# Designing a nanobody against a Lebetimonas TetR-type protein

A glutamate on one of the target's helices sits at the center of this site, ringed by hydrogen bonds from the starting nanobody. The target is an HTH tetR-type domain-containing protein from Lebetimonas. All structures and binding effects here are computed estimates, and none has been tested by experiment.

Target sequence: MKQKIIKTALKHFAIEGYKNTSLEKIAKELNITKPALYYHFKNKNDLYNAIFINYFISLEFKISGNIFKDLENYIDSLHAFFTKEPLLSKLLSKEISCEFRNLNEEAVSIITKMIQTLNKILKKTNINPFFIQNMIISSFTTYLNTMEIRKKITSLITCCKISSEFNLKEELMLTITNYIKAKQ

Starting nanobody: QVQLVESGGGVVQPGRSLRLSCAASGSVSRIFLMGWYRQAPGKQRELVASILLRSRYTNYADSVKGRFTISRDNSKNTMYLQMNSLKPEDTAVYYCYAQTGLRTSGGGYIFDDYWGQGTQVTVSS

Residues are numbered sequentially along each chain, not by an antibody scheme. The central glutamate is target Glu106. Of the nanobody's three binding loops, CDR2 surrounds it and reaches target Ile53, Asn54 and Ile57, while CDR1 and CDR3 cover the target from Asn104 to Ser109. Each round starts from the best design so far and is compared with it.

## Round 1: Phe32Tyr + Arg103Lys

Problem: What follows from adding a hydroxyl to a CDR1 ring and exchanging one positive residue for another in CDR3?

Solution: The pair is predicted to impair binding and is dropped. Binder Phe32 rests against target Glu105, Glu106 and Ser109, whereas binder Arg103 only grazes target Leu103. The variant cannot be placed reliably on the target, so neither mutation can be singled out.

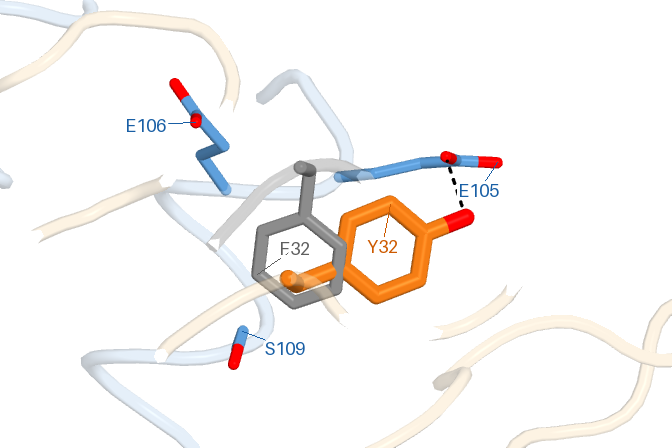
Phe32Tyr beside target Glu105, Glu106 and Ser109, with the old side chain gray, the new one orange and target residues blue. Dashes in these pictures mark polar contacts in a single prediction; the text counts only contacts that most of the models share.

## Round 2: Arg54Asn + Asn59His

Problem: How does CDR2 respond to losing an arginine and gaining a histidine?

Solution: The modelled interface deteriorates, and the starting design stays. Binder Arg54 forms a salt bridge with target Glu105, and binder Asn59 touches target Ile57. Removing a positive charge beside an acidic surface is a plausible cost, although the variant's own contacts are uncertain.

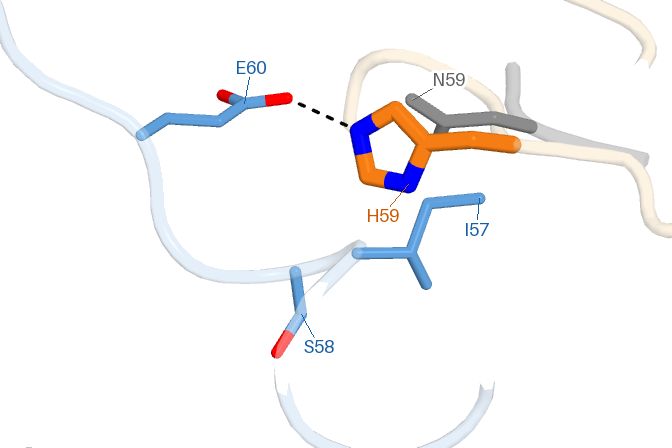
Asn59His near target Ile57, Ser58 and Glu60.

## Round 3: Phe32Asp + Arg54Val + Tyr57Phe

Problem: What happens when CDR1 gains an acid and two CDR2 side chains become less polar?

Solution: Predicted binding is severely impaired, and the set is discarded. No dependable pose emerges, but the chemistry suggests a charge mismatch. Aspartate would put a negative charge beside target Glu105 and Glu106 just as valine removes the salt bridge. The effect of Tyr57Phe, next to target Ile53 and Asn54, cannot be separated out.

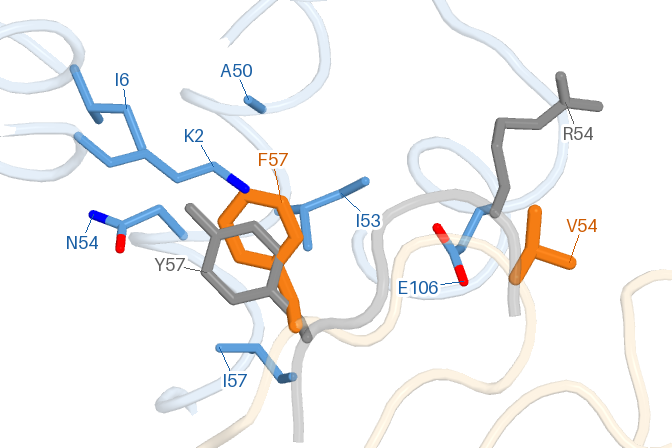
Tyr57Phe and Arg54Val with target Ile53, Asn54, Ile57 and Glu106.

## Round 4: Ser55Gly

Problem: What is the effect of removing one small CDR2 side chain?

Solution: This mutation alone is predicted to impair binding greatly, so serine stays. Binder Ser55 hydrogen-bonds to target Glu106 through both backbone and side chain. The glycine variant has no trustworthy placement, perhaps because a residue without a side chain leaves a gap and makes the loop too flexible.

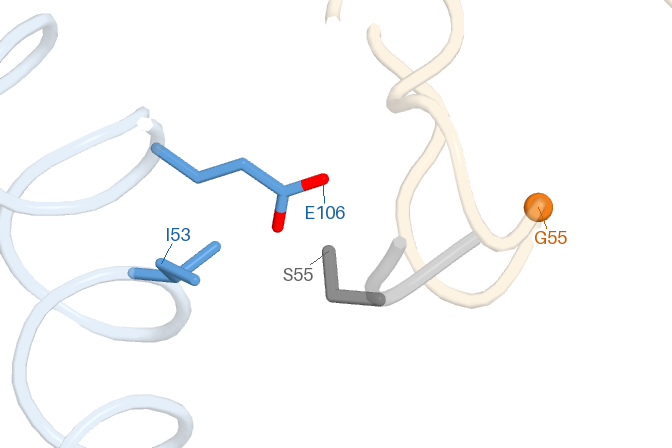
Ser55Gly, laid onto the earlier design's pose, beside target Ile53 and Glu106.

## Round 5: Leu52Met + Ser55Thr + Tyr57His

Problem: How do methionine, threonine and histidine fare together in CDR2?

Solution: The modelled interface deteriorates sharply, and none is kept. Binder Leu52 and Ser55 both meet target Glu106, while binder Tyr57 lies on target Ile53 and Asn54. Threonine's branch may crowd the approach to the glutamate, but with three mutations and an unresolved pose, that is conjecture.

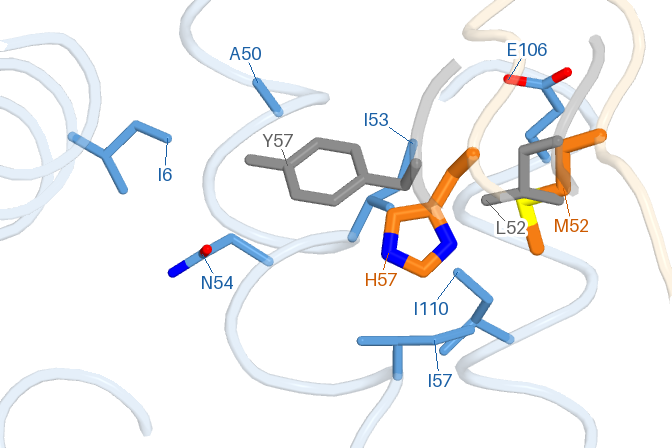
Tyr57His and Leu52Met among target Ile53, Asn54, Ile57, Glu106 and Ile110.

## Round 6: Tyr109Phe

Problem: What does taking the hydroxyl off a CDR3 tyrosine do?

Solution: It is predicted to improve binding, and Phe109 is carried forward. The ring still covers target Asn104, Glu105 and Val108 but gives up a hydrogen bond to the Glu105 backbone. Meanwhile, binder Arg103 gains one to the backbone of target Leu103. Ring packing seems to matter more here than the hydroxyl, though the contacts do not fully explain the gain.

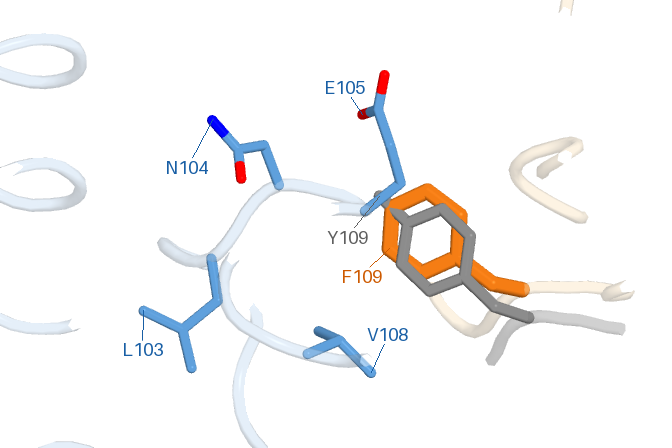
Tyr109Phe against target Leu103, Asn104, Glu105 and Val108.

## Round 7: Leu52Tyr + Gly101Ala

Problem: What comes of adding a ring to CDR2 and a methyl group to CDR3?

Solution: The modelled interface improves, and both mutations are kept. Binder Leu52 reaches only target Glu106, whereas Tyr52 also meets target Ile57 and Ile110. Binder Ala101 touches target Glu105, where glycine has no lasting contact. Either or both may help by filling unused space, with the ring well suited to the two nonpolar isoleucines.

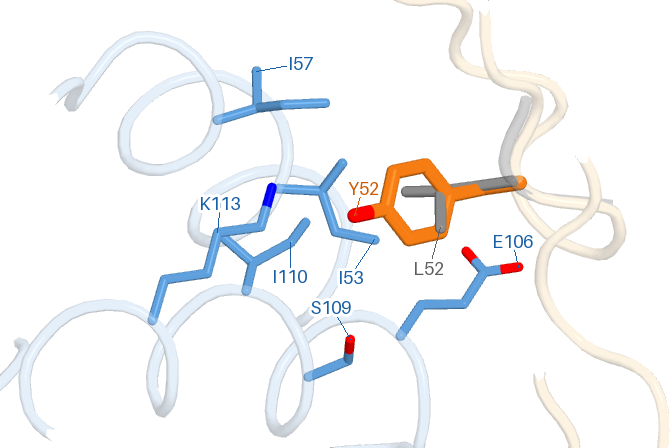
Leu52Tyr with target Ile53, Ile57, Glu106 and Ile110.

## Round 8: Tyr57Ile + Asn59Phe + Phe111Tyr

Problem: How does a more hydrophobic CDR2 combine with an extra hydroxyl in CDR3?

Solution: Predicted binding improves, and all three join the best design so far. Binder Ile57 keeps tyrosine's contacts with target Ile53 and Asn54 and trades target Ile57 for Ala50. Binder Phe59 covers target Ile57, which the asparagine no longer touches steadily by this stage.

Binder Tyr111 retains the packing against target Val108 and Ser109 and adds hydrogen bonds to the target backbone at Glu105 and Ser109. Elsewhere, binder Arg54 gains a salt bridge to target Asp46, binder Tyr52 reaches target Ile53, and binder Arg103 loses its hydrogen bond. The benefit may come from packing, polar contacts or both.

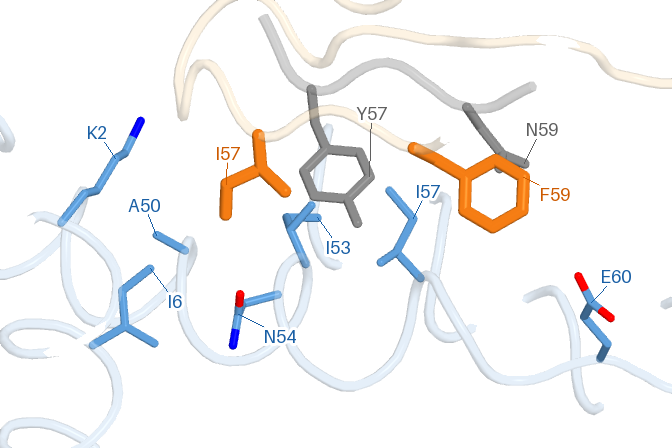
Tyr57Ile and Asn59Phe near target Ala50, Ile53, Asn54 and Ile57.

## Round 9: Phe32Val + Phe59Ile

Problem: What if branched aliphatic side chains replace rings in CDR1 and CDR2?

Solution: The modelled interface deteriorates markedly, so both rings stay. Binder Val32 still touches target Glu105 and Glu106 but falls short of Ser109, while binder Ile59 maintains contact with target Ile57. Binder Arg54 loses its bridge to target Asp46, and binder Tyr52 leaves target Ile53. New contacts, from binder Arg54 to target Asn104 and binder Gln99 to target Ser109, apparently do not compensate.

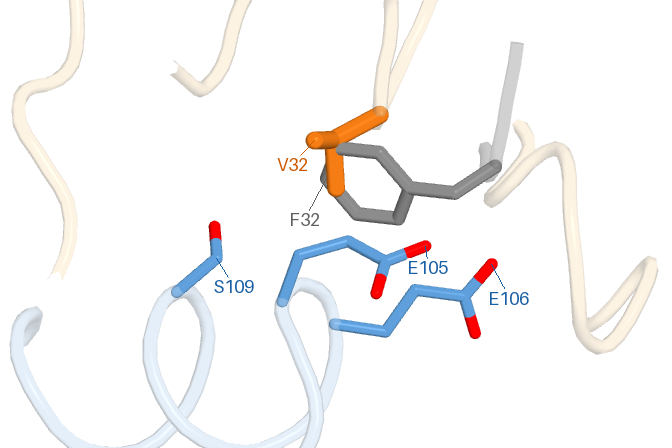
Phe32Val beside target Glu105, Glu106 and Ser109.

## Round 10: Phe109Trp

Problem: How does a larger ring fare at this CDR3 position?

Solution: Predicted binding is essentially unchanged, and Phe109 stays. Tryptophan lies against the same target residues, Asn104, Glu105 and Val108. Phenylalanine probably already covers the useful surface.

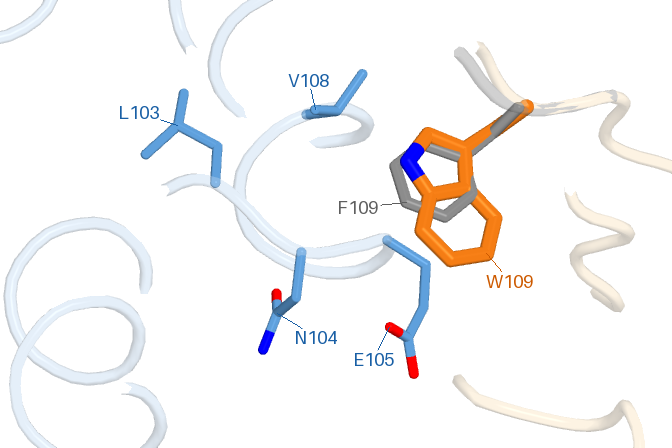
Phe109Trp with target Leu103, Asn104, Glu105 and Val108.

## Round 11: Phe32Arg + Phe59Arg + Phe109Ser

Problem: What results when a phenylalanine in each loop becomes charged or polar?

Solution: The combination is predicted to impair binding heavily and is set aside. The rings cover target Glu105, Glu106 and Ser109 from CDR1, Ile57 from CDR2, and Asn104, Glu105 and Val108 from CDR3. The variant's position is too uncertain to interpret, but extra positive charge seems a poor substitute for this packing, even near glutamates.

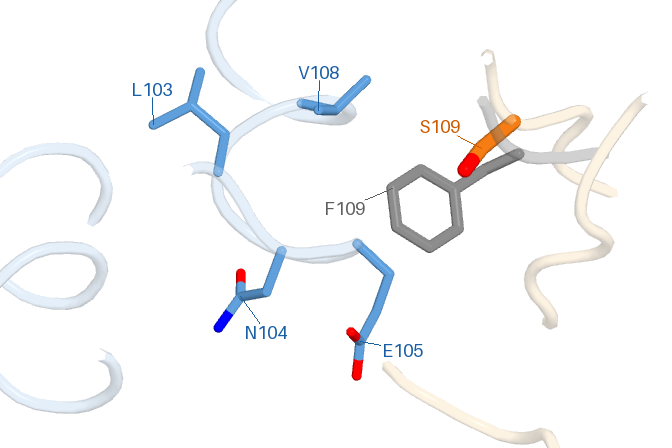
Phe109Ser, laid onto the earlier design's pose, near target Asn104, Glu105 and Val108.

## Round 12: Ser55Ala + Phe59Asn

Problem: What happens when CDR2 loses a hydroxyl and regains its original asparagine?

Solution: The modelled interface improves, and both mutations go forward. Binder Ala55 loses serine's side-chain hydrogen bond to target Glu106 but keeps its backbone bonds to target Lys2 and Glu106. Its packing extends from target Ala50 to include Ile53. Binder Asn59 touches target Ile57 as the ring does, and the backbone of binder Arg56 gains a bond to target Lys2.

Taken with the glycine result, this suggests that position 55 needs a small side chain more than a hydroxyl, although Phe59Asn may share the credit.

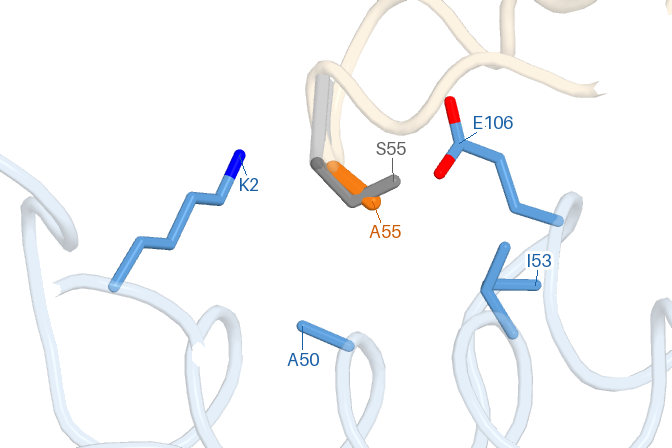
Ser55Ala among target Lys2, Ala50, Ile53 and Glu106.

## Round 13: Arg54Asn + Tyr111Asn

Problem: How does asparagine serve in place of a CDR2 arginine and a CDR3 tyrosine?

Solution: A large loss in binding is predicted, and neither mutation is kept. Binder Asn54 hydrogen-bonds to target Asp46 and still holds Glu106, but the salt bridges to target Asp46 and Glu105 disappear. Binder Asn111 merely brushes target Ser109, losing tyrosine's packing and hydrogen bonds. A short, neutral amide appears to reproduce neither the charge nor the reach of these residues.

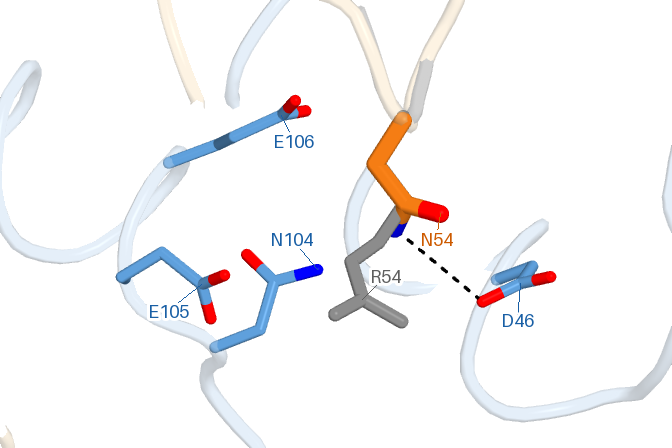
Arg54Asn with target Asp46, Asn104, Glu105 and Glu106.

## Round 14: Phe32Tyr + Tyr111Ser

Problem: What if CDR1 gains a tyrosine while CDR3 trades one for serine?

Solution: The modelled interface deteriorates badly, and the pair is dropped. Binder Tyr32 preserves phenylalanine's packing and adds a hydrogen bond to target Ser109. However, binder Ser111 makes no persistent contact, and binder Arg54 loses its bridge to target Glu105. Removal of Tyr111 is shared with the previous round and is a likely cause, though neither round isolates it.

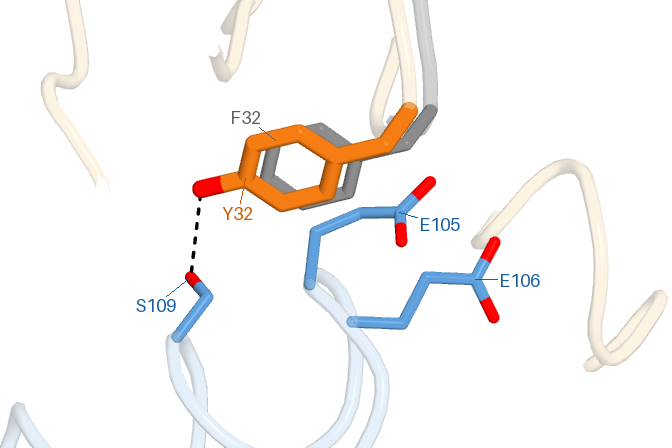
Phe32Tyr next to target Glu105, Glu106 and Ser109.

## Round 15: Ile110Tyr

Problem: What does another CDR3 ring, between binder Phe109 and Tyr111, do?

Solution: The modelled interface holds steady, and the binder keeps Ile110. Neither side chain engages the target consistently, which probably explains the indifference despite their well-engaged neighbors.

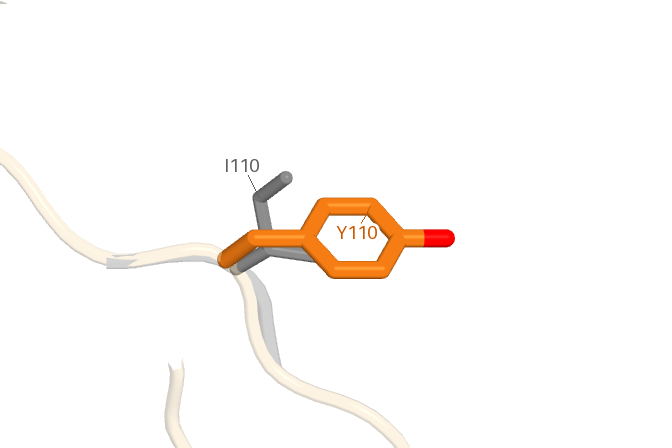
Ile110Tyr, with no target residue close enough to be drawn.

## Round 16: Ala55Pro + Arg56Tyr

Problem: How does CDR2 take to proline and tyrosine side by side?

Solution: They are predicted to impair binding severely and are discarded. The backbone of binder Ala55 bonds to target Lys2 and Glu106, while binder Arg56 bonds to target Lys2 and the His40 backbone. Proline lacks an amide hydrogen and restricts loop shape, so it could disrupt this network. Without a credible pose, its effect cannot be distinguished from that of losing the arginine.

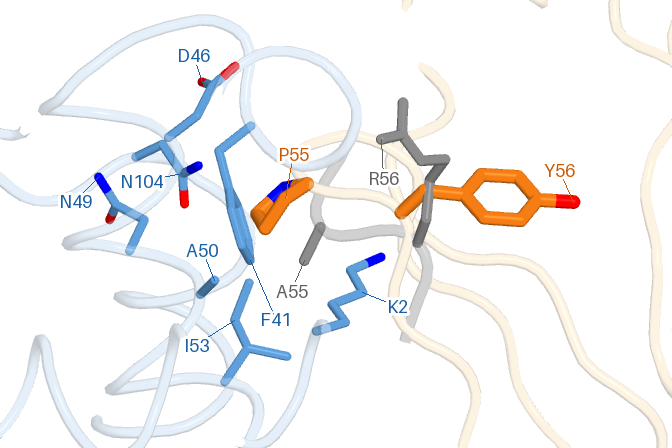
Ala55Pro and Arg56Tyr near target Lys2, Phe41, Asp46, Ala50 and Ile53.

## Round 17: Leu102Arg + Phe109Tyr

Problem: What follows when CDR3 gains a charge and recovers its original tyrosine?

Solution: Predicted binding stays about level, and neither mutation is adopted. Binder position 102 has no stable target contact as leucine or arginine. Binder Tyr109 keeps the ring packing and restores the hydrogen bond to the backbone of target Glu105. That bond again brings no evident benefit, but the contacts do not explain why phenylalanine's earlier advantage is not seen here.

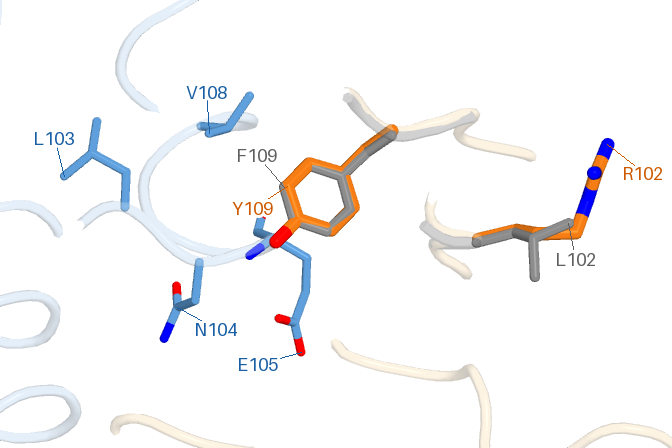
Phe109Tyr and Leu102Arg with target Leu103, Asn104, Glu105 and Val108.

## The resulting design

The best design overall comes from round 12 and is predicted to bind far better than the start. It carries Leu52Tyr + Ser55Ala + Tyr57Ile + Gly101Ala + Tyr109Phe + Phe111Tyr, and its interface is modelled with confidence.

Final nanobody: QVQLVESGGGVVQPGRSLRLSCAASGSVSRIFLMGWYRQAPGKQRELVASIYLRARITNYADSVKGRFTISRDNSKNTMYLQMNSLKPEDTAVYYCYAQTALRTSGGGFIYDDYWGQGTQVTVSS

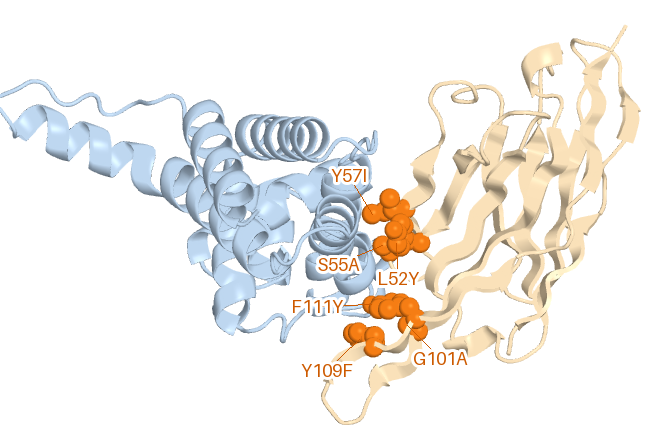
The whole final complex, with the target pale blue, the binder pale orange and side chains that differ from the start as orange spheres.

## What this target wants from a binder

The predictions favor a CDR2 whose backbone, at positions 53 to 55, hydrogen-bonds to target Glu106. Binder position 54 suits a long, positive arginine that bridges target Asp46 and Glu105, and position 55 suits a small side chain such as alanine. Binder Tyr52 and Ile57 cover the neighboring nonpolar patch of target Ala50, Ile53, Ile57 and Ile110.

Along target Asn104 to Ser109, the models favor aromatic rings on the binder: phenylalanine at 32, a ring that needs no hydroxyl at 109, and a tyrosine at 111 that both packs and bonds to the target backbone. Binder Ala101 adds a small contact, while positions 102 and 110 appear to matter little.

The predictions argue against glycine at binder position 55. On the less direct evidence of combined mutations, they also disfavor proline or threonine there, losing the charge at 54, replacing Phe32, and putting small polar residues at 109 or 111.